Student: The target is a DUF4232 domain-containing protein from Streptomyces: MNYMVLEVNNHAGVDCNMPGFPRLRFDDAQAATPVYEDSKPQAVVTLAPGETAYAAIRTSSADGSGQNGYKATSLEVFLEGSDDSKSVELPGGSVYIDENAQVTYWQSDLSNALD

The starting nanobody is: QVQLVESGGGLVQAGGSLRLSCAASGNDFWILRAGWYRQTPGSQRELVATITFSEKSPAGNTNYVDSVKGRFTISGDNAKNTVYLQMSSLKPEDTAVYYCNLIVYERGILEINDYWGQGTQVTVSS

The predicted pose of the binder on its target:
Amino acid sequence: MNYMVLEVNNHAGVDCNMPGFPRLRFDDAQAATPVYEDSKPQAVVTLAPGETAYAAIRTSSADGSGQNGYKATSLEVFLEGSDDSKSVELPGGSVYIDENAQVTYWQSDLSNALD
Amino acid sequence: QVQLVESGGGLVQAGGSLRLSCAASGNDFWILRAGWYRQTPGSQRELVATITFSEKSPAGNTNYVDSVKGRFTISGDNAKNTVYLQMSSLKPEDTAVYYCNLIVYERGILEINDYWGQGTQVTVSS
């Protein structure tokens, strides 16, 4: 597997905008995971109360061509325009990351991450 | 884990029809995209048809390789987690092992994974 998904649910009673893409830091990585620019939505995702936004993370190349891969045990997520981060539990406690990792823009519909 | 069961293959005369089914089962998942592929001995597996499910196209947005357009129809019922390939006007060159491929979001583990069926033989005789 080389895709994982971040979900963000709007638990507030008002609409919430989800601009840009999540800034990711795996373990102590010095650079944030690059964005997959072709995933940019036509309009900023807006979540009504109870709605969910998604970002897909390709953690490594499917063909194994990536260099400097390692097993990450932590993930911090920074929202657009914020210095605050949240720690995210990794499914299974760890995930294999290589230098070809990419993250999508926030999406209302996960099928958009496939292209 | 998602399990796939393919069915509907067999032997049919040229000009005939078959309907392939690919049923998925598992916990807390949904299908993002499905495809049918086919392979003959000594050749690479080739795409036949895809269907992508989205909010804008909940019944699915379809795409076909030119050699099957107008003869094959991919469809799906995401509520039943089943994808179909209706094959009509079959020709001997359609003889192959047909494989279902599903790209699913497994919400219980927050992963997008792809799954392949075991393959089902379609044989079209003259």
């Amino acid at each position: 597997m080389n895709y994982m998904v971040l979900e963000v649910n709007n638990h507030a009673g008002v609409d919430c905008n989800m601009p840009g893409f999540p800034r990711l830091r795996f373990d102590d990585a010095q650079a944030a995971t690059p964005v997959y620019e072709d995933s940019k939505p036509q309009a900023v995702v807006t979540l009504a109360p109870g709605e969910t936004a998604y970002a897909a993370i390709r953690t490594s190349s499917a063909d194994g061509s990536g260099q400097n891969g390692y097993k990450a045990t932590s993930l911090e997520v920074f929202l657009e325009g914020s210095d605050d981060s949240k720690s995210v539990e990794l499914p299974g406690g760890s995930v294999y990351i290589d230098e070809n990792a990419q993250v999508t823009y926030w999406q209302s519909d996960l099928s958009n991450a496939l292209d | 884990q998602v399990q796939l069961v393919e069915s509907g293959g067999g032997l049919v005369q040229a000009g005939g029809s078959l309907r392939l089914s690919c049923a998925a089962s598992g916990n807390d998942f949904w299908i993002l995209r499905a495809g049918w592929y086919r392979q003959t001995p000594g050749s690479q597996r080739e795409l036949v048809a895809t269907i992508t499910f989205s909010e804008k196209s909940p019944a699915g947005n379809t795409n076909y390789v030119d050699s099957v357009k107008g003869r094959f129809t991919i469809s799906g019922d995401n509520a039943k987690n089943t994808v179909y390939l209706q094959m009509s006007s079959l020709k001997p060159e359609d003889t192959a092992v047909y494989y279902c491929n599903l790209i699913v979001y497994e919400r219980g583990i927050l992963e997008i994974n792809d799954y392949w069926g075991q393959g089902t033989q379609v044989t079209v005789s003259s």

How does it sit?

Tutor: All structures and outcomes here are computed, not measured. Numbering is sequential along each chain, with no antibody scheme. CDR3 lies against a target strand at V5 and E7 and reaches target L110. CDR1 meets target L110, L114 and D115, while CDR2 touches target D109. Both chains have an L110; substitutions always refer to the binder.

Student: First comes R107D+I112Y, in CDR3. R107 forms a salt bridge with target E7, and I112 rests against target V5 and L110. This would impair recognition. True?

Tutor: True, predicted recognition is far worse, with no reliable pose. Aspartate may repel E7, or tyrosine may be too bulky.

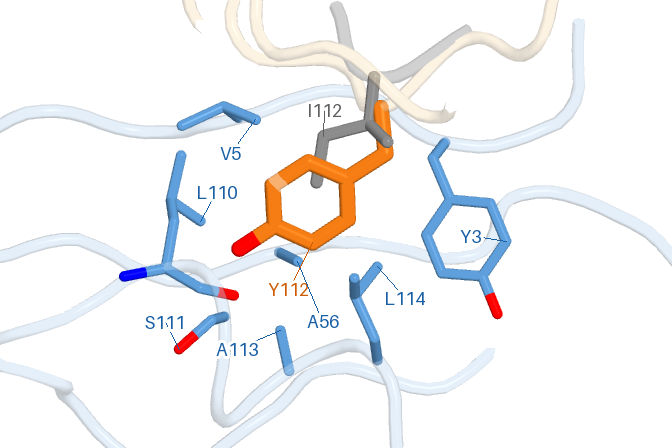
I112Y overlaid on the parent's pose near target V5 and L110, with the old side chain gray, the new orange and target residues blue. Each close-up shows one of several predicted models, with close polar atoms joined by dashes; the text counts only contacts that most of the models share.

Student: In CDR3, I109 grazes target P91, while L110 pairs backbones with target V5 and leans on target E7. Would I109G+L110W lose grip?

Tutor: Yes, the modelled grip loosens greatly, and placement becomes uncertain. Glycine might slacken the loop, or tryptophan crowd the strand.

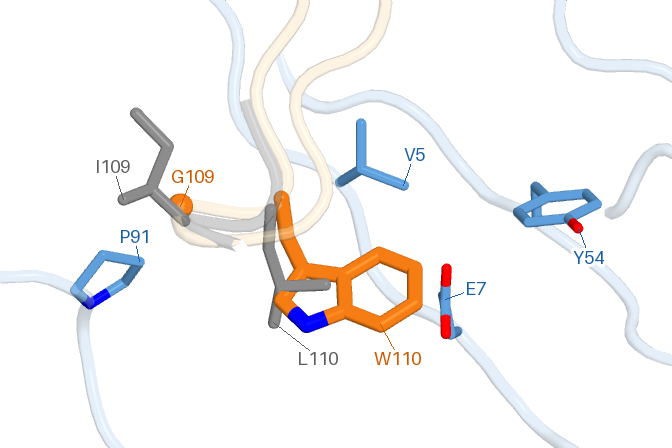
I109G+L110W overlaid on the parent's pose near target V5, E7 and P91.

Student: K56 in CDR2 has no lasting contact, and R107 pairs with target E7. What is the net effect of K56L+R107N?

Tutor: A large predicted loss, without a dependable pose. Removing the salt bridge is a plausible cause, though not an isolated one.

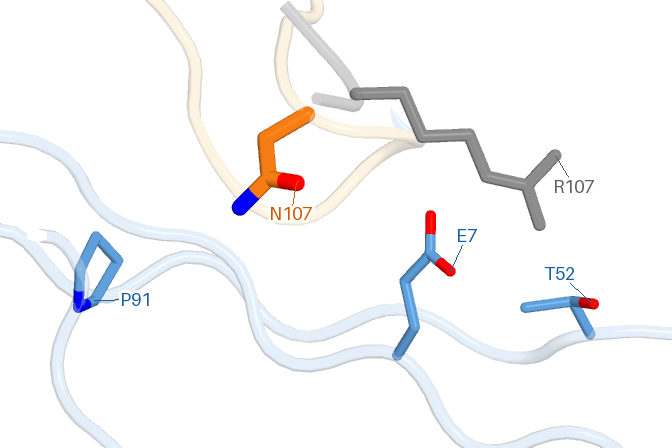
R107N overlaid on the parent's pose near target E7.

Student: E55 in CDR2 hydrogen-bonds through its backbone to target D109, despite their like charges. Is E55P+L110R, which also alters the strand-pairing leucine, worth pursuing?

Tutor: No, it is expected to bind worse, and its pose is unclear. Proline lacks a backbone NH, which could cost that bond; arginine may also fit poorly.

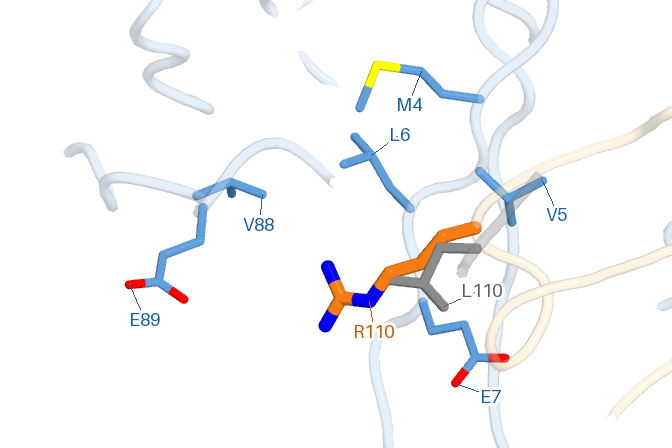
L110R overlaid on the parent's pose near target V5 and E7.

Student: W30 in CDR1 brushes target Y54, and T52 in CDR2 brushes target S111. W30R+T52K would impair recognition. True?

Tutor: Not true; predicted recognition improves, making this the parent. K52 lies against target S111 and forms a salt bridge with D115, while R30 makes only glancing contacts. Binder R33 and F53 gain hydrogen bonds to target S111, and I112 pairs backbones with target Y3, though I103 eases off target L114. Positive charge probably suits this acidic patch.

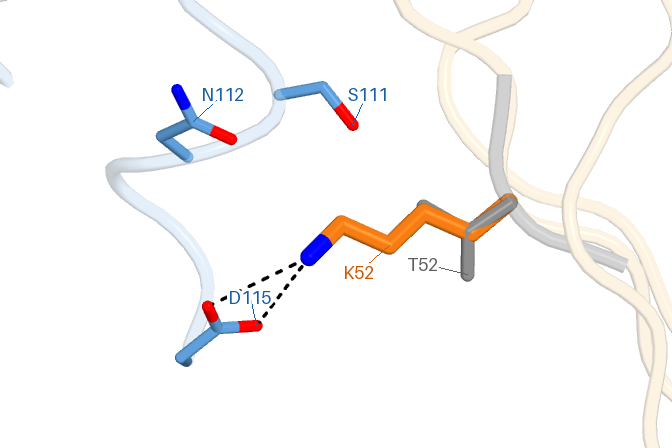
T52K beside target S111, N112 and D115.

Student: Y105 in CDR3 covers target V5 and L110 and hydrogen-bonds to E7, which binder L110 also touches. Would Y105N+L110D lose grip?

Tutor: Yes, the computed grip is far looser, with no trustworthy pose. Losing the ring and placing an acid near target E7 could both hurt.

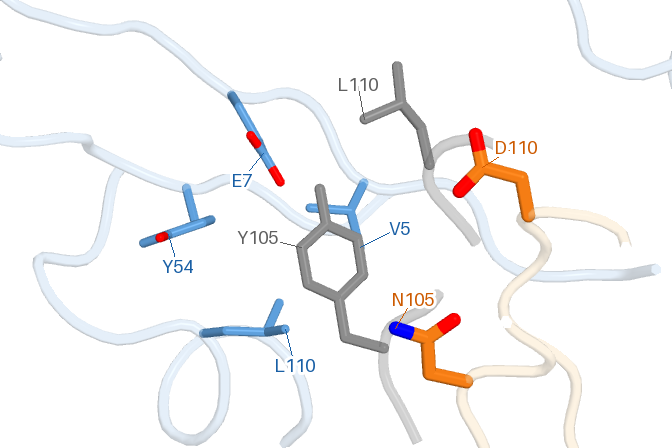
Y105N+L110D near target V5, E7 and L110.

Student: L32 in CDR1 nestles against target L110 and L114; S54 in CDR2 skims target D109 and S111. What is the net effect of L32R+S54E?

Tutor: A large predicted loss, with no settled placement. Arginine likely suits those leucines poorly, and glutamate may repel target D109.

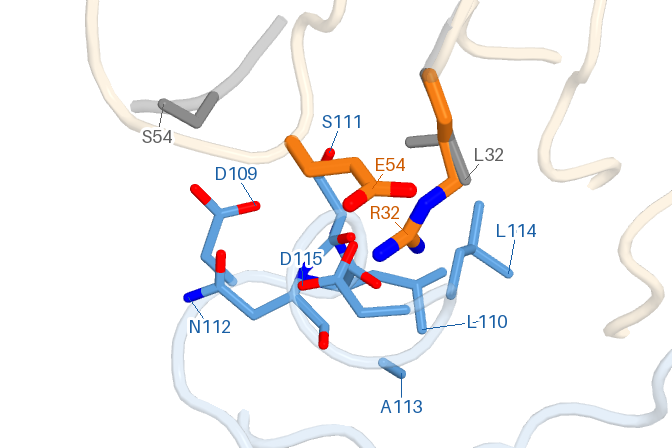
L32R+S54E overlaid on the parent's pose near target D109, L110 and L114.

Student: In CDR2, F53 bonds through its backbone to target S111, next to that lightly engaged S54. Is F53M+S54T worth pursuing?

Tutor: Yes, it is predicted to bind better and becomes the parent. Both new residues touch the target only lightly, but R30 gains a salt bridge to target D109, and L32 settles against target S111. The benefit may be an indirect shift of the loops.

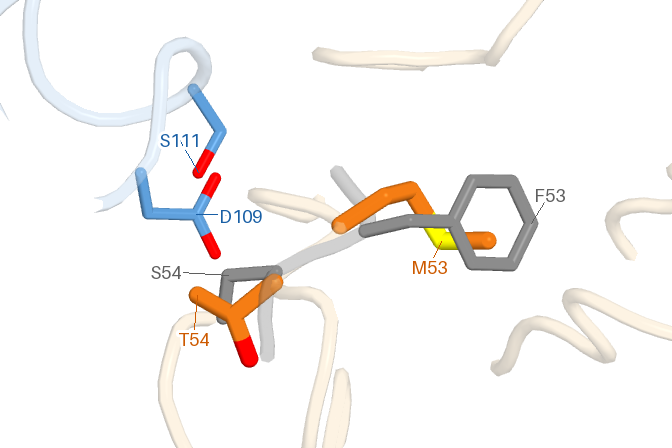
F53M+S54T beside target D109 and S111.

Student: R30S+L110F changes the arginine paired with target D109 and the leucine against target V5 and E7. It would impair recognition. True?

Tutor: True, modelled recognition declines. F110 keeps leucine's contacts, but S30 has no stable partner. The lost salt bridge may outweigh new contacts elsewhere with target S111 and N112.

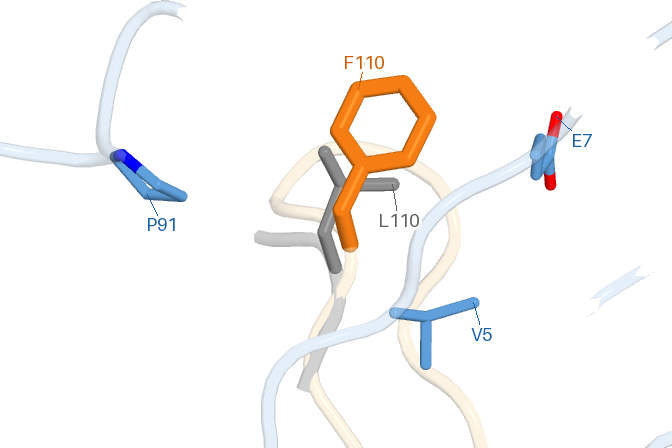
L110F beside target V5, E7 and P91.

Student: R33 in CDR1 bonds to target S111's backbone, rests on L114 and forms a salt bridge with D115. Binder Y105 still meets target V5, E7 and L110. Would R33H+Y105H lose grip?

Tutor: Yes, the expected grip weakens sharply, and no clear pose emerges. Histidine, shorter and mostly neutral, probably cannot reproduce those contacts.

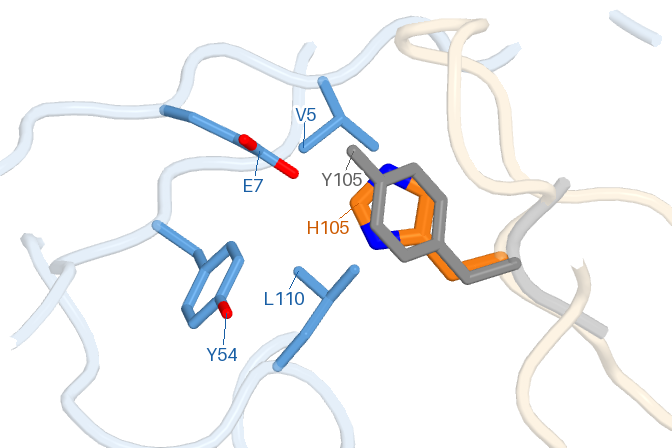
Y105H overlaid on the parent's pose near target V5, E7 and L110.

Student: R33K+I103Y changes that same arginine, plus a CDR3 residue that scarcely reaches target L114. What is the net effect?

Tutor: A predicted gain, so this becomes the parent. Y103 and K33 both press on target L114. K33 bonds to the backbone of target D115, and K52 to that of L114. Both salt bridges to D115 disappear, as does a bond from K52 to target N112. Fuller packing and the backbone bonds plausibly compensate.

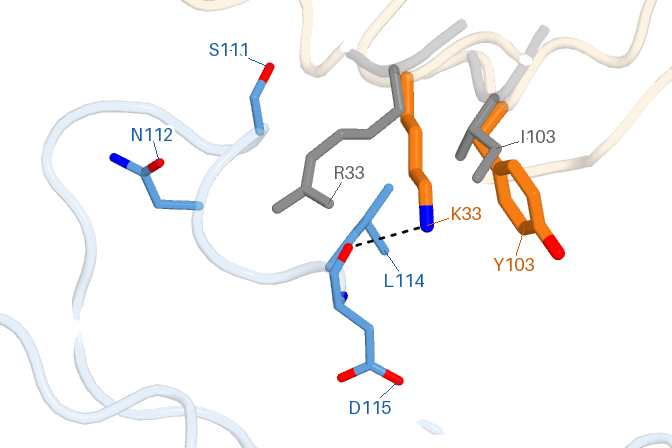
R33K+I103Y beside target L114 and D115.

Student: L32 now contacts target L110, S111 and L114, while R107 no longer has a steady partner. Is L32F+R107N worth pursuing?

Tutor: No, computed binding is far worse, with no reliable pose. Phenylalanine may overfill leucine's space, although R107 could matter in ways its contacts don't show.

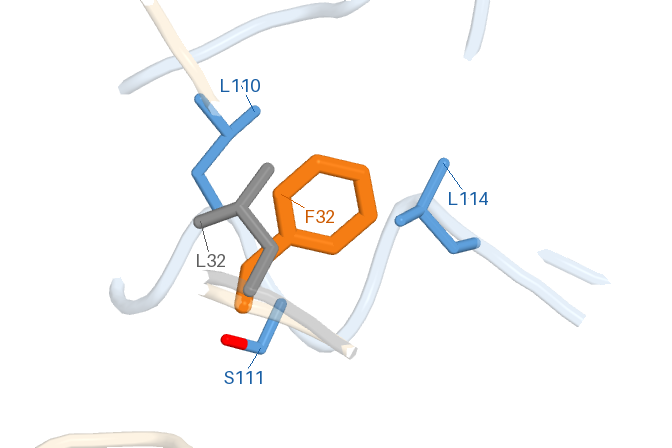
L32F overlaid on the parent's pose near target L110, S111 and L114.

Student: M53 now bonds through its backbone to target S111, and R107 remains unengaged. M53W+R107K would impair recognition. True?

Tutor: True, predicted recognition falls. W53 keeps the bond, and K107 just reaches target E7. However, R30 loses its salt bridge and T54 its packing with target D109, and L32 stops packing against target S111. Tryptophan's bulk may displace the loops.

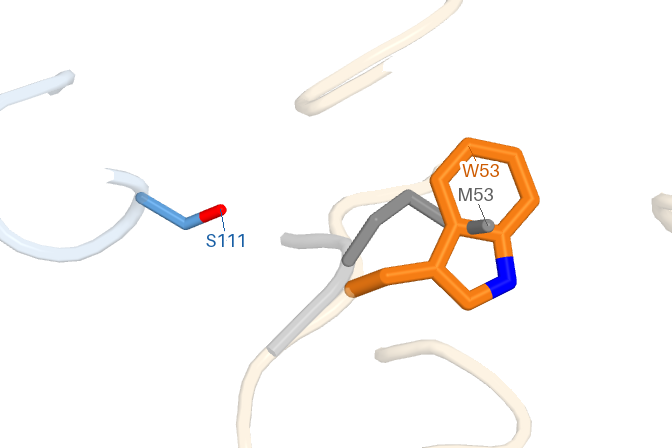
M53W beside target S111.

Student: K52 bonds to target L114's backbone, and Y103 sits against the same residue. Would K52F+Y103W lose grip?

Tutor: Yes, the modelled grip loosens. F52 contacts target L114 and D115, and W103 contacts target Y3 and L114, but positions 52 and 33 both lose their hydrogen bonds. Extra packing apparently fails to replace them.

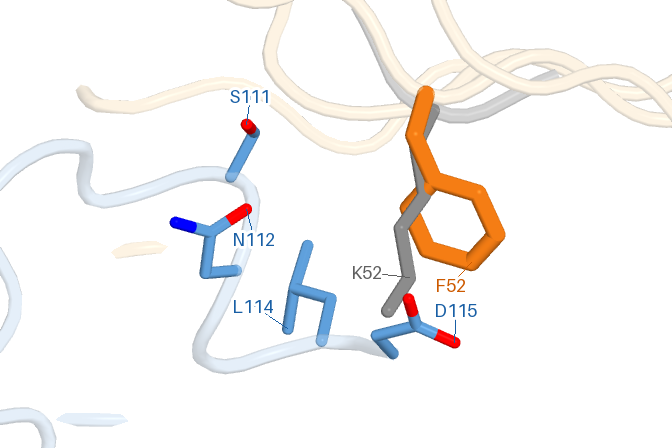
K52F beside target L114 and D115.

Student: I109 still grazes target P91, and binder L110 still lies along target V5 and E7. What is the net effect of I109Y+L110I?

Tutor: A large predicted loss, with placement uncertain. Isoleucine's branching near the backbone or tyrosine's size might disturb the loop, but the contacts don't settle it.

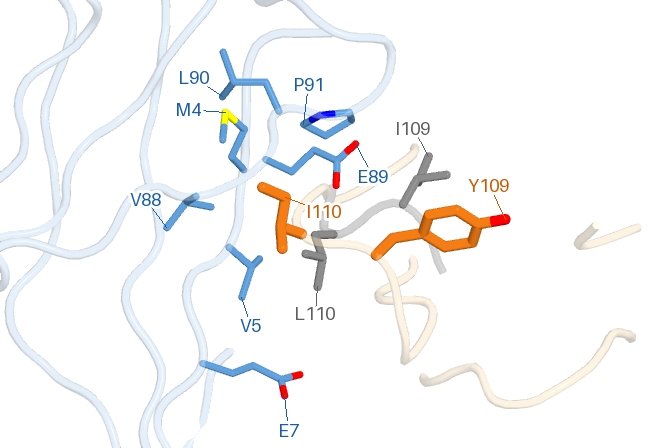
I109Y+L110I overlaid on the parent's pose near target V5, E7 and P91.

Student: Which design is best overall?

Tutor: The one carrying W30R+R33K+T52K+F53M+S54T+I103Y. It is predicted to bind far better than the start, with a confidently modelled interface: QVQLVESGGGLVQAGGSLRLSCAASGNDFRILKAGWYRQTPGSQRELVATIKMTEKSPAGNTNYVDSVKGRFTISGDNAKNTVYLQMSSLKPEDTAVYYCNLYVYERGILEINDYWGQGTQVTVSS

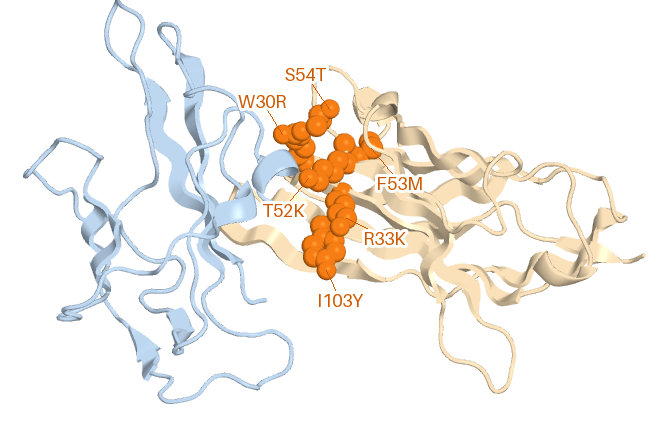
The final complex, with the target pale blue, the binder pale orange and the changed side chains as orange spheres.

Student: So what does this target want from a binder?

Tutor: The predictions favor holding two neighboring surfaces. Along the target's Y3–E7 strand, they favor binder L110 and I112 for backbone pairing and packing, and Y105 for its ring and hydrogen bond. Around target D109–D115, they favor leucine at binder position 32 and tyrosine at 103 for packing, arginine at 30 for a salt bridge, and lysines at 33 and 52 for bonds to the target's backbone. Binder M53, T54 and E55 line that patch.

They disfavor charge or extra bulk at 32, acids facing target E7, smaller residues at 105, large aromatics at 52 or 53, and replacing binder R107 or L110. Since every round pairs two substitutions, each single-position preference remains an inference.